Designing a minibinder against a TerB family tellurite resistance protein

The target is a TerB family tellurite resistance protein from Bacteroidota.

Target sequence: MQNESYHLGLLHFVHLLVTVDGHIDERERAAILAIKKEENISDKVFHDFEMKAESASEPEIYTDGIAYFAAYTDEEKLAAFVHLYKLAEADASITNKEVRFLLYGLKATKISFEDVVLTAGMSGK

Starting binder: SQDKEIQNLFGRIQSAKDVETAISATKELLKLVKNMIKNPDPESDWSKKELKDMYDSLEEALDGFEKAYKAEQ

Here is the predicted structure of the unmutated complex.
């Protein structure tokens, strides 16, 4: 129960990142499922979000994602952005839209870019 | 293209395995972005405002990386 808000916020931003360039490819879907497994996101929460993603507008998903992140602890914000970082890295080549999303997303949520990089890269992730 | 260089350098920062690599790549990206602000590239997808925003974010990150490096010494 207490992790559901964390999981929903994470899924909102994961969705926004993977859809920034259009269709989700097989590599991105595999990475999404790895995040689901790593965070022990329940099938119910995951499927409920997928239903929302099919029907809700991109501005609605963005607005709700920001609201979830606003309630995050600093540790939760950092953990979430480490996932987003790794997801963007799964592509062979990061795009301008992905660079823009990550930088402006960090600014909007007041998360330190250098802390995300150090946490993700220096920890061997 | 300069947009490709941004993407490559951002990727190098993102995938850095040590603080020194992150610092070096960030400095390279700052130099490129500063040059693009002064000498606009009509082929770039980045606006001048966006480049200035990126520059400020990267300067902040460089300061953080340099502090982390000093703490490792």
């Amino acid at each position: 129960m207490q992790n559901e808000s964390y999981h929903l916020g994470l899924l909102h931003f994961v969705h926004l990142l993977v859809t920034v360039d259009g269709h989700i490819d097989e590599r991105e879907r595999a990475a999404i499922l790895a995040i689901k497994k790593e965070e022990n996101i329940s099938d119910k929460v995951f499927h409920d979000f997928e239903m929302k993603a099919e029907s809700a507008s991109e501005p609605e998903i963005y607005t709700d994602g920001i609201a979830y992140f606003a309630a995050y602890t600093d540790e939760e914000k950092l953990a979430a952005f480490v996932h987003l970082y790794k997801l963007a890295e799964a592509d062979a080549s990061i795009t301008n839209k992905e660079v823009r999303f990550l930088l402006y997303g960090l600014k909007a949520t007041k998360i330190s870019f250098e802390d995300v990089v150090l946490t993700a890269g220096m920890s061997g992730k | 293209s300069q947009d490709k260089e941004i993407q490559n350098l951002f990727g190098r920062i993102q995938s850095a395995k040590d603080v020194e690599t992150a610092i070096s790549a960030t400095k390279e990206l700052l130099k490129l972005v500063k040059n693009m602000i002064k000498n606009p590239d009509p082929e770039s997808d980045w606006s001048k405002k966006e480049l200035k925003d990126m520059y400020d974010s990267l300067e902040e990150a460089l300061d953080g990386f340099e502090k982390a490096y000093k703490a490792e010494q």

All structures and effects here are computed rather than measured, and real binding may differ.

Step 1. What does Q14V/A61Y do to the starting binder, our parent? Its Q14, in helix 1, hydrogen-bonds to the backbone of target Y85 and rests against Y85 and E89; its A61, in helix 3, meets target F113. Prediction: The effect is negative, so the parent stays. Valine contacts target Y85 and F113, and tyrosine adds target L103, but the hydrogen bonds to target Y85 and Y104 disappear. The added nonpolar contact may not repay those losses.

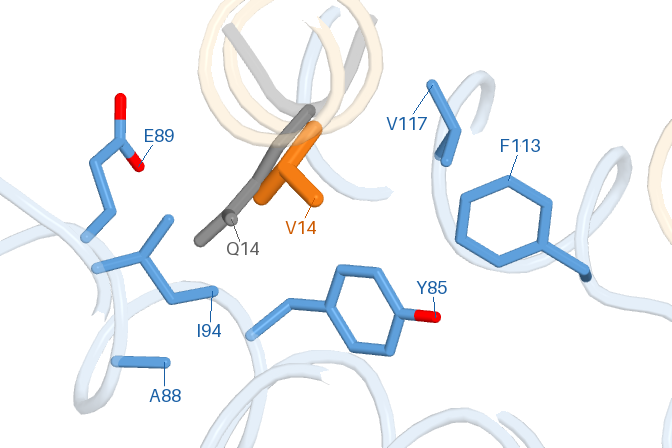
Q14V near target Y85, E89 and F113, with the old side chain gray, the new one orange and target residues blue. Dashes in these pictures mark polar contacts in a single prediction; the discussion ignores those that don't recur across predictions.

Step 2. How about F10K/A68G? Binder F10 sits among target I94, V99, L102, L103 and F113, while A68 only grazes target L118. Prediction: A strongly negative effect, with no reliable placement of the binder. Removing an aromatic ring from this hydrophobic patch is the likely cause, though glycine may also loosen helix 3.

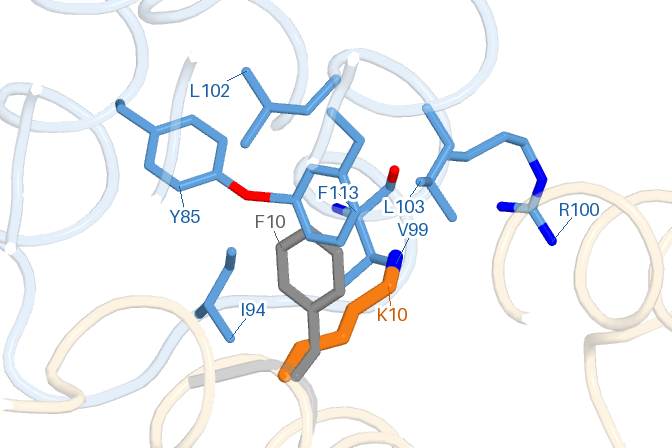
F10K overlaid on the parent's pose, among target I94, V99, L102, L103 and F113.

Step 3. What follows from Q7M/A16D? Binder Q7 lies along target I94, T95 and N96, hydrogen-bonding to N96; the loop residue A16 brushes target G121 and M122. Prediction: The effect is strongly negative, and the binding mode becomes uncertain. Methionine lacks glutamine's hydrogen-bonding amide, and aspartate brings charge toward a nonpolar spot; either could be responsible.

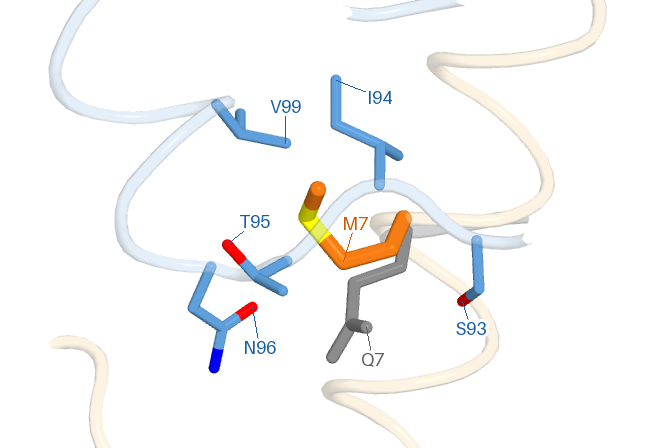
Q7M overlaid on the parent's pose, beside target I94, T95 and N96.

Step 4. Consider S15K/E60K: binder S15 and E60 lie just within reach of target E89 and E114, respectively. What do two lysines do here? Prediction: The effect is positive, and this becomes the parent. The lysines only skim target A90 and E114. Elsewhere, binder K4 hydrogen-bonds to target S93 and binder I13 reaches target V117, while binder D53 leaves target Y104. Positive charge may suit the nearby acidic surface, although neither lysine forms a salt bridge.

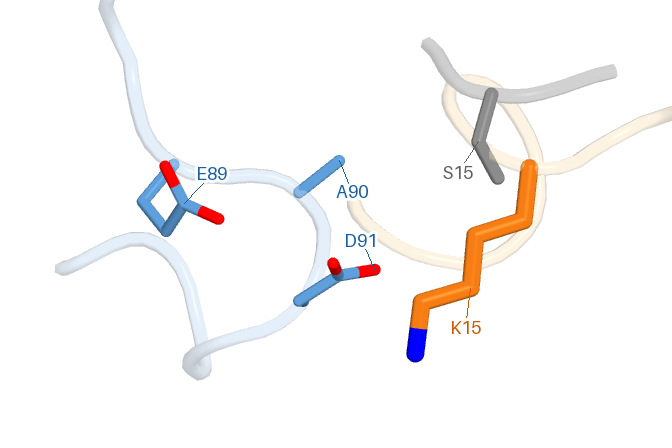
S15K near target E89, A90 and D91.

Step 5. Both swaps in K15R/D18E preserve charge; what is their effect? Binder K15 has marginal contact with target A90, as does the loop residue D18 with target M122. Prediction: Strongly negative. The binder shifts, losing the hydrogen bonds from its D3 and K4 to target N96 and S93. Arginine grazes target E89, and glutamate finds no stable partner. Such light local contacts do not explain the shift.

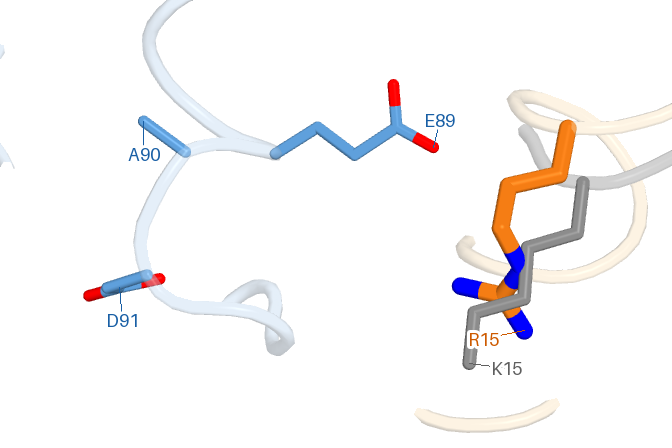
K15R near target E89, A90 and D91.

Step 6. What about Q7Y/F65L? Binder Q7 lines target I94 through N96 and now bonds to the N96 backbone; F65, in helix 3, covers target E114, V117 and L118. Prediction: This pair has a strongly negative effect, leaving no dependable pose. Tyrosine, like methionine, probably cannot reproduce the amide's bonding, and leucine offers less surface than phenylalanine.

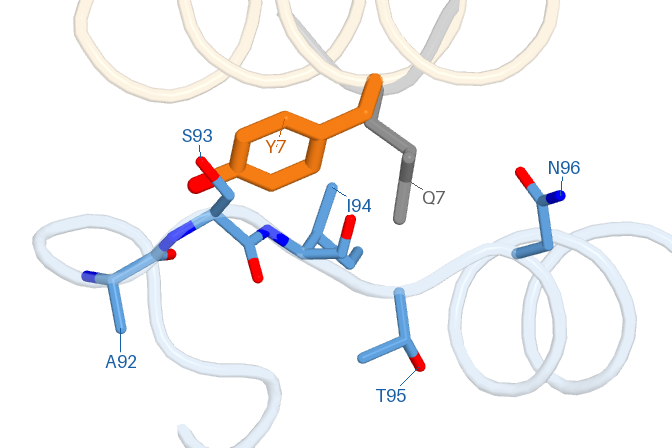
Q7Y overlaid on the parent's pose, beside target I94, T95 and N96.

Step 7. How does K15G/V19R fare? Binder K15 skims target A90, and V19, in helix 2, rests on target M122. Prediction: The effect is strongly negative. Glycine only brushes target E89, arginine makes no lasting contact, and binder K4 loses its bond to target S93. Giving up a hydrophobic contact and weakening the end of helix 1 are both plausible costs.

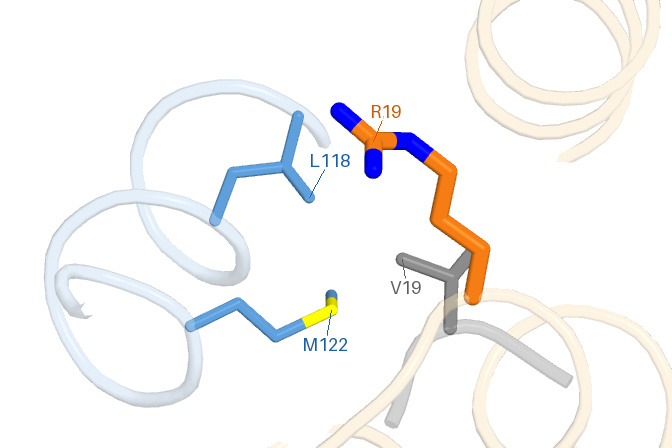
V19R near target L118 and M122.

Step 8. Suppose we add two aromatic rings with D3Y/K15Y. Binder D3 touches and hydrogen-bonds to target N96, while K15 sits at the fringe by target A90. What happens? Prediction: No trustworthy complex emerges, and the effect is strongly negative. Bulky rings may fit these polar edges poorly, but their separate roles are unknown.

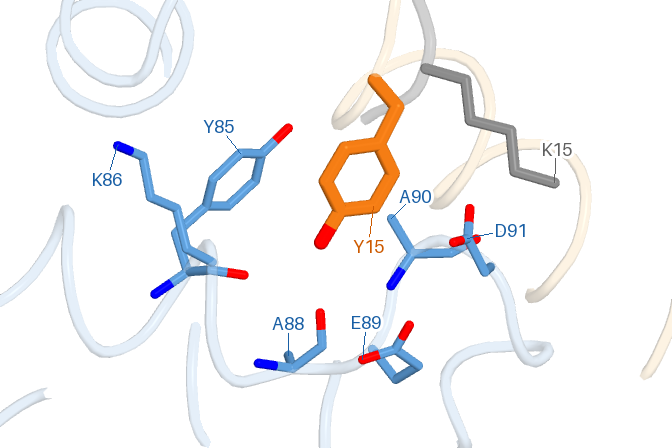
K15Y overlaid on the parent's pose, near target E89, A90 and D91.

Step 9. What comes of N8G/F65Q? Binder N8 hardly reaches target S93, whereas F65 lies across target E114, V117 and L118. Prediction: Strongly negative, with the binder's position unresolved. Neither leucine nor glutamine appears to replace the broad ring at position 65, although each came with another swap, here a glycine that could destabilize helix 1.

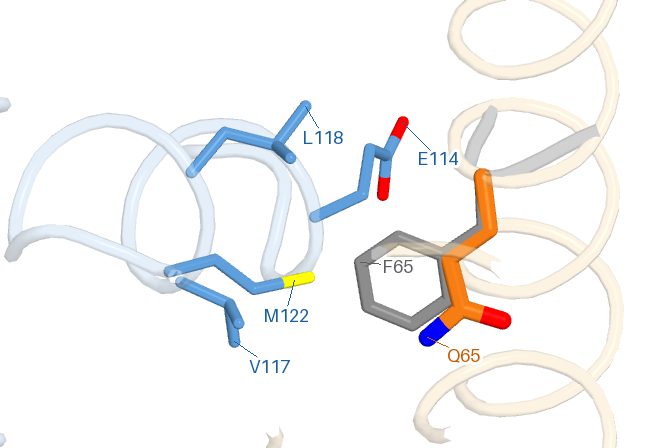
F65Q overlaid on the parent's pose, facing target E114, V117 and L118.

Step 10. Now take I13F/K17L. Binder I13 nestles against target F113 and V117, and the loop residue K17 has no regular partner. What does extra hydrophobic surface do? Prediction: Its effect is strongly negative, and no clear pose remains. Phenylalanine might crowd a space that fits isoleucine, or the loop might need a polar residue at 17.

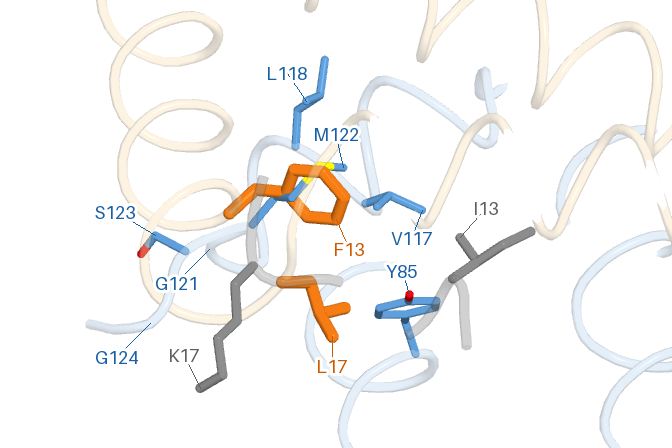
I13F/K17L overlaid on the parent's pose, near target Y85, V117, G121 and M122.

Step 11. And F10A/K17M? Binder F10 contacts target I94, V99, L103 and F113, while K17 makes no consistent contact. Prediction: The effect is strongly negative, without a reliable docking position. Alanine would leave the hydrophobic patch largely uncovered, supporting the reading of step 2. However, both nonpolar replacements of K17 also occur in unfavorable pairs, so that swap may contribute.

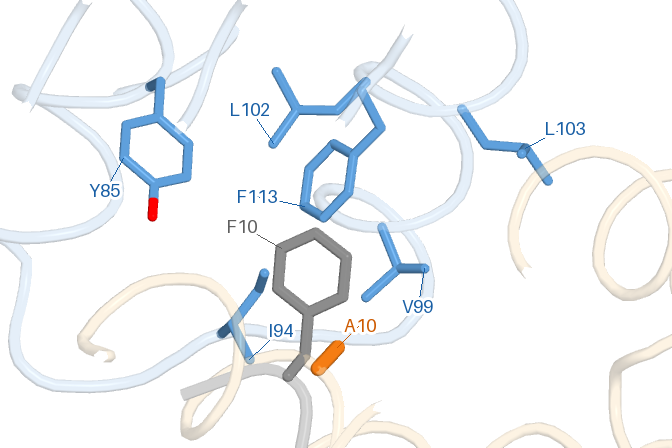
F10A amid target I94, V99, L103 and F113.

Step 12. What changes with Q14M/S57I? In this parent, binder Q14 simply rests on target Y85, and S57, in helix 3, has no settled contact. Prediction: A positive effect, and both swaps pass into the new parent. Methionine reaches target Y85, A88, E89, I94 and L102, with a backbone hydrogen bond to Y85. Isoleucine meets target L103, and binder K15 now bonds to the backbone of target E89. The pair probably extends the hydrophobic core, with methionine reaching farther than the short, branched valine of step 1.

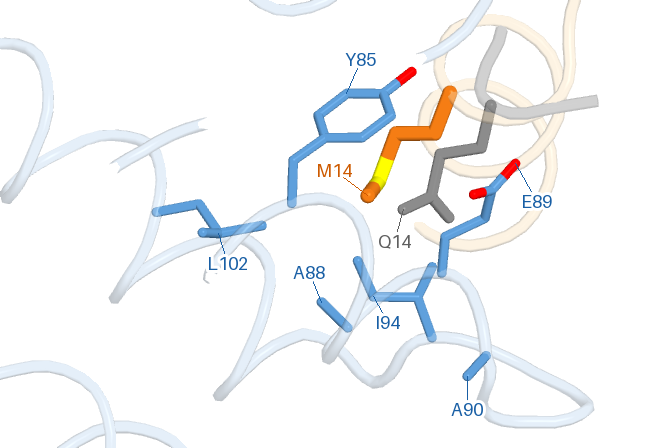
Q14M among target Y85, A88, E89, I94 and L102.

Step 13. Where does G11L/E20K take us? Binder G11 grazes target I94, and E20, in helix 2, has no persistent target contact. Prediction: The effect is neutral, so we keep the parent. Leucine lies against target E89, S93 and I94, while lysine finds no partner. Binder D3 and Q7 rearrange their bonds to target N96, perhaps offsetting what leucine adds.

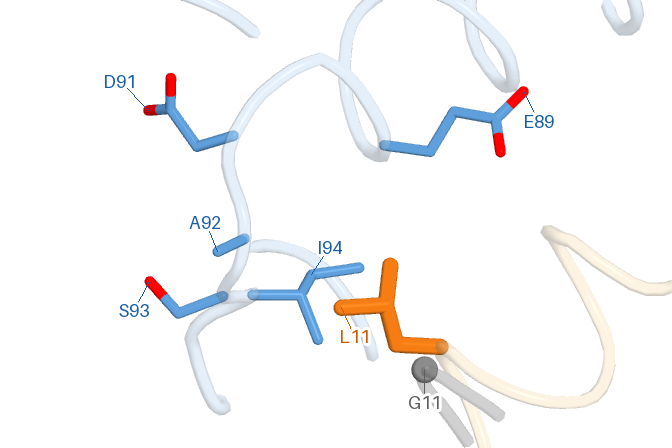
G11L beside target E89, S93 and I94.

Step 14. What of Q2N/G11L? Binder Q2 has no stable contact, and G11 is just touching target I94. Prediction: Neutral, leaving the parent in place. Asparagine stays unengaged, and leucine makes the same contacts as in step 13. Two matching results suggest that position 11 accepts leucine but gains little from covering this partly polar rim.

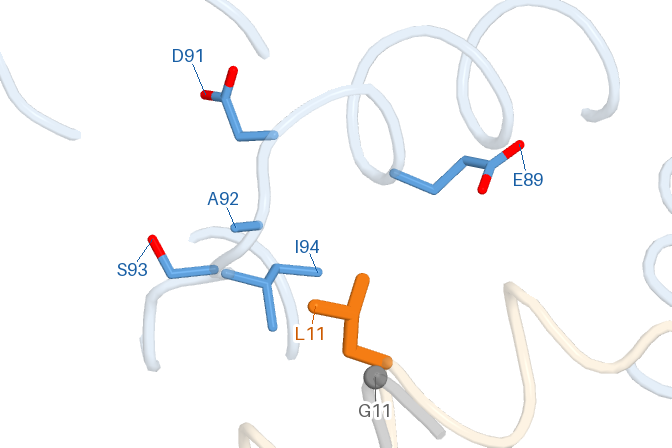
G11L against target E89, S93 and I94.

Step 15. How do the loop swaps K17R/D45S play out? Binder K17 now brushes target G121 and M122, and D45 hydrogen-bonds through its backbone to target R100. Prediction: The effect is essentially neutral, and neither swap is kept. Arginine bonds to the backbone of target G121, and serine adds a bond to target R100. These gains may be canceled as binder D53 leaves target Y104 and binder K49 approaches the like-charged target K107.

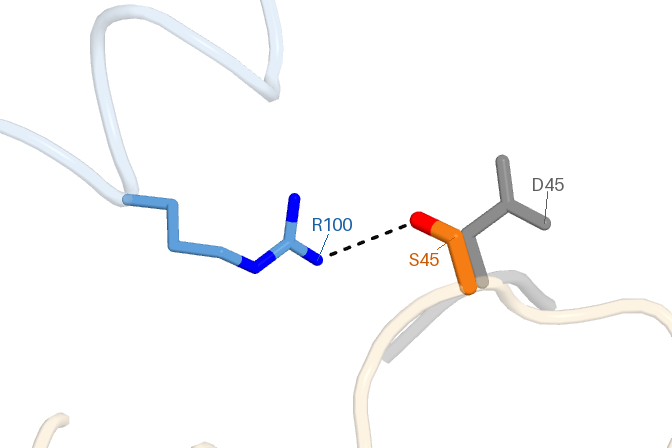
D45S beside target R100.

Step 16. What is the effect of K15T/K60Y? Binder K15 hydrogen-bonds to the backbone of target E89, while K60 lightly touches target E114. Prediction: Negative. Threonine and tyrosine rest against those respective glutamates, but the bond to target E89 is gone, as is binder D53's contact with target K107. Losing two positive charges beside acidic residues may outweigh the closer packing.

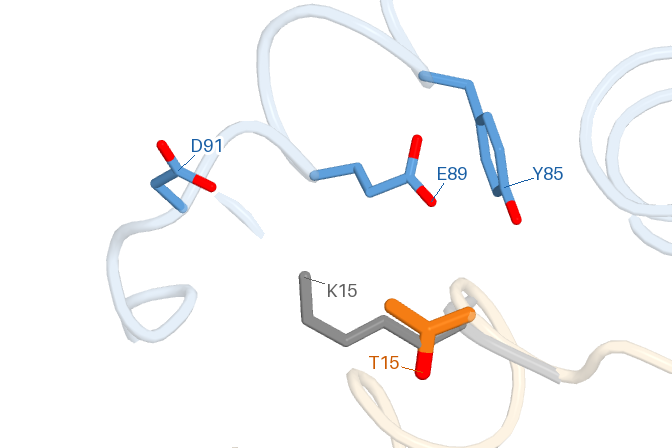
K15T near target Y85, E89 and D91.

Step 17. What happens with K60L/G64N, where both binder residues sit in helix 3 and only skim target E114? Prediction: The effect is negative, and the parent stands. Asparagine hydrogen-bonds to target E114, while leucine stays marginal. Binder Q7 loses a bond to target N96, and binder K15 its bond to target E89. As in step 16, removing the charge at 60 may matter, though the contacts do not explain these distant losses.

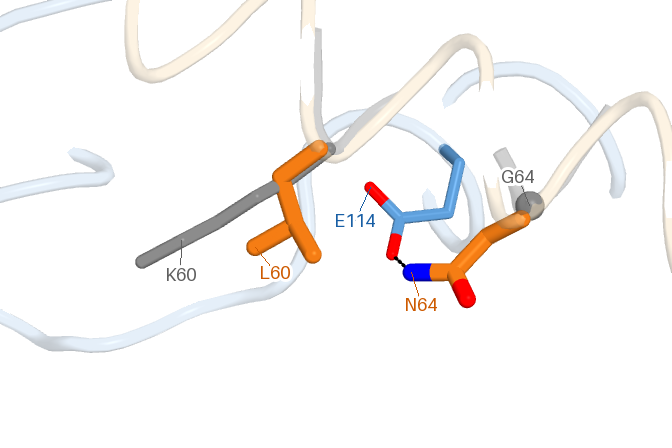
K60L/G64N beside target E114.

The best design comes from step 12, carries Q14M/S15K/S57I/E60K, and is predicted to be far better than the start.

Final binder: SQDKEIQNLFGRIMKAKDVETAISATKELLKLVKNMIKNPDPESDWSKKELKDMYDILEKALDGFEKAYKAEQ

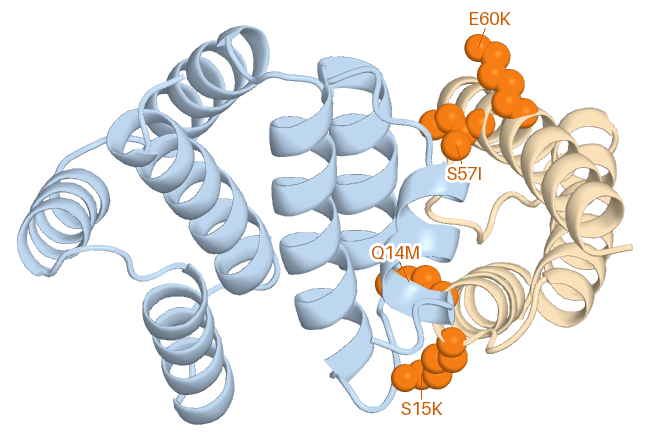
The final complex, with the target pale blue, the binder pale orange and the changed side chains as orange spheres.

What does this target want? The predictions favor a hydrophobic core built on binder F10, over target I94, V99, L103 and F113. Around it they favor I13 on target F113, a long, flexible M14 reaching target Y85 and L102, I57 on target L103, and aromatic F65 across target V117 and L118. Binder V19 adds nonpolar contact with target M122.

At the rim, the modelled interface relies on hydrogen bonds from binder D3, Q7 and W46 to target N96, and on salt bridges from binder E50 and D53 to target R100 and K107. Lysines are favored at binder positions 15 and 60, near target E89 and E114.

The predictions argue against losing the rings at binder positions 10 and 65, replacing the amide at 7, enlarging 13, or trading away those lysines, even for arginine at 15. Extra rim contacts alone bring no expected gain. Because every swap came in a pair, these preferences for individual positions remain inferences.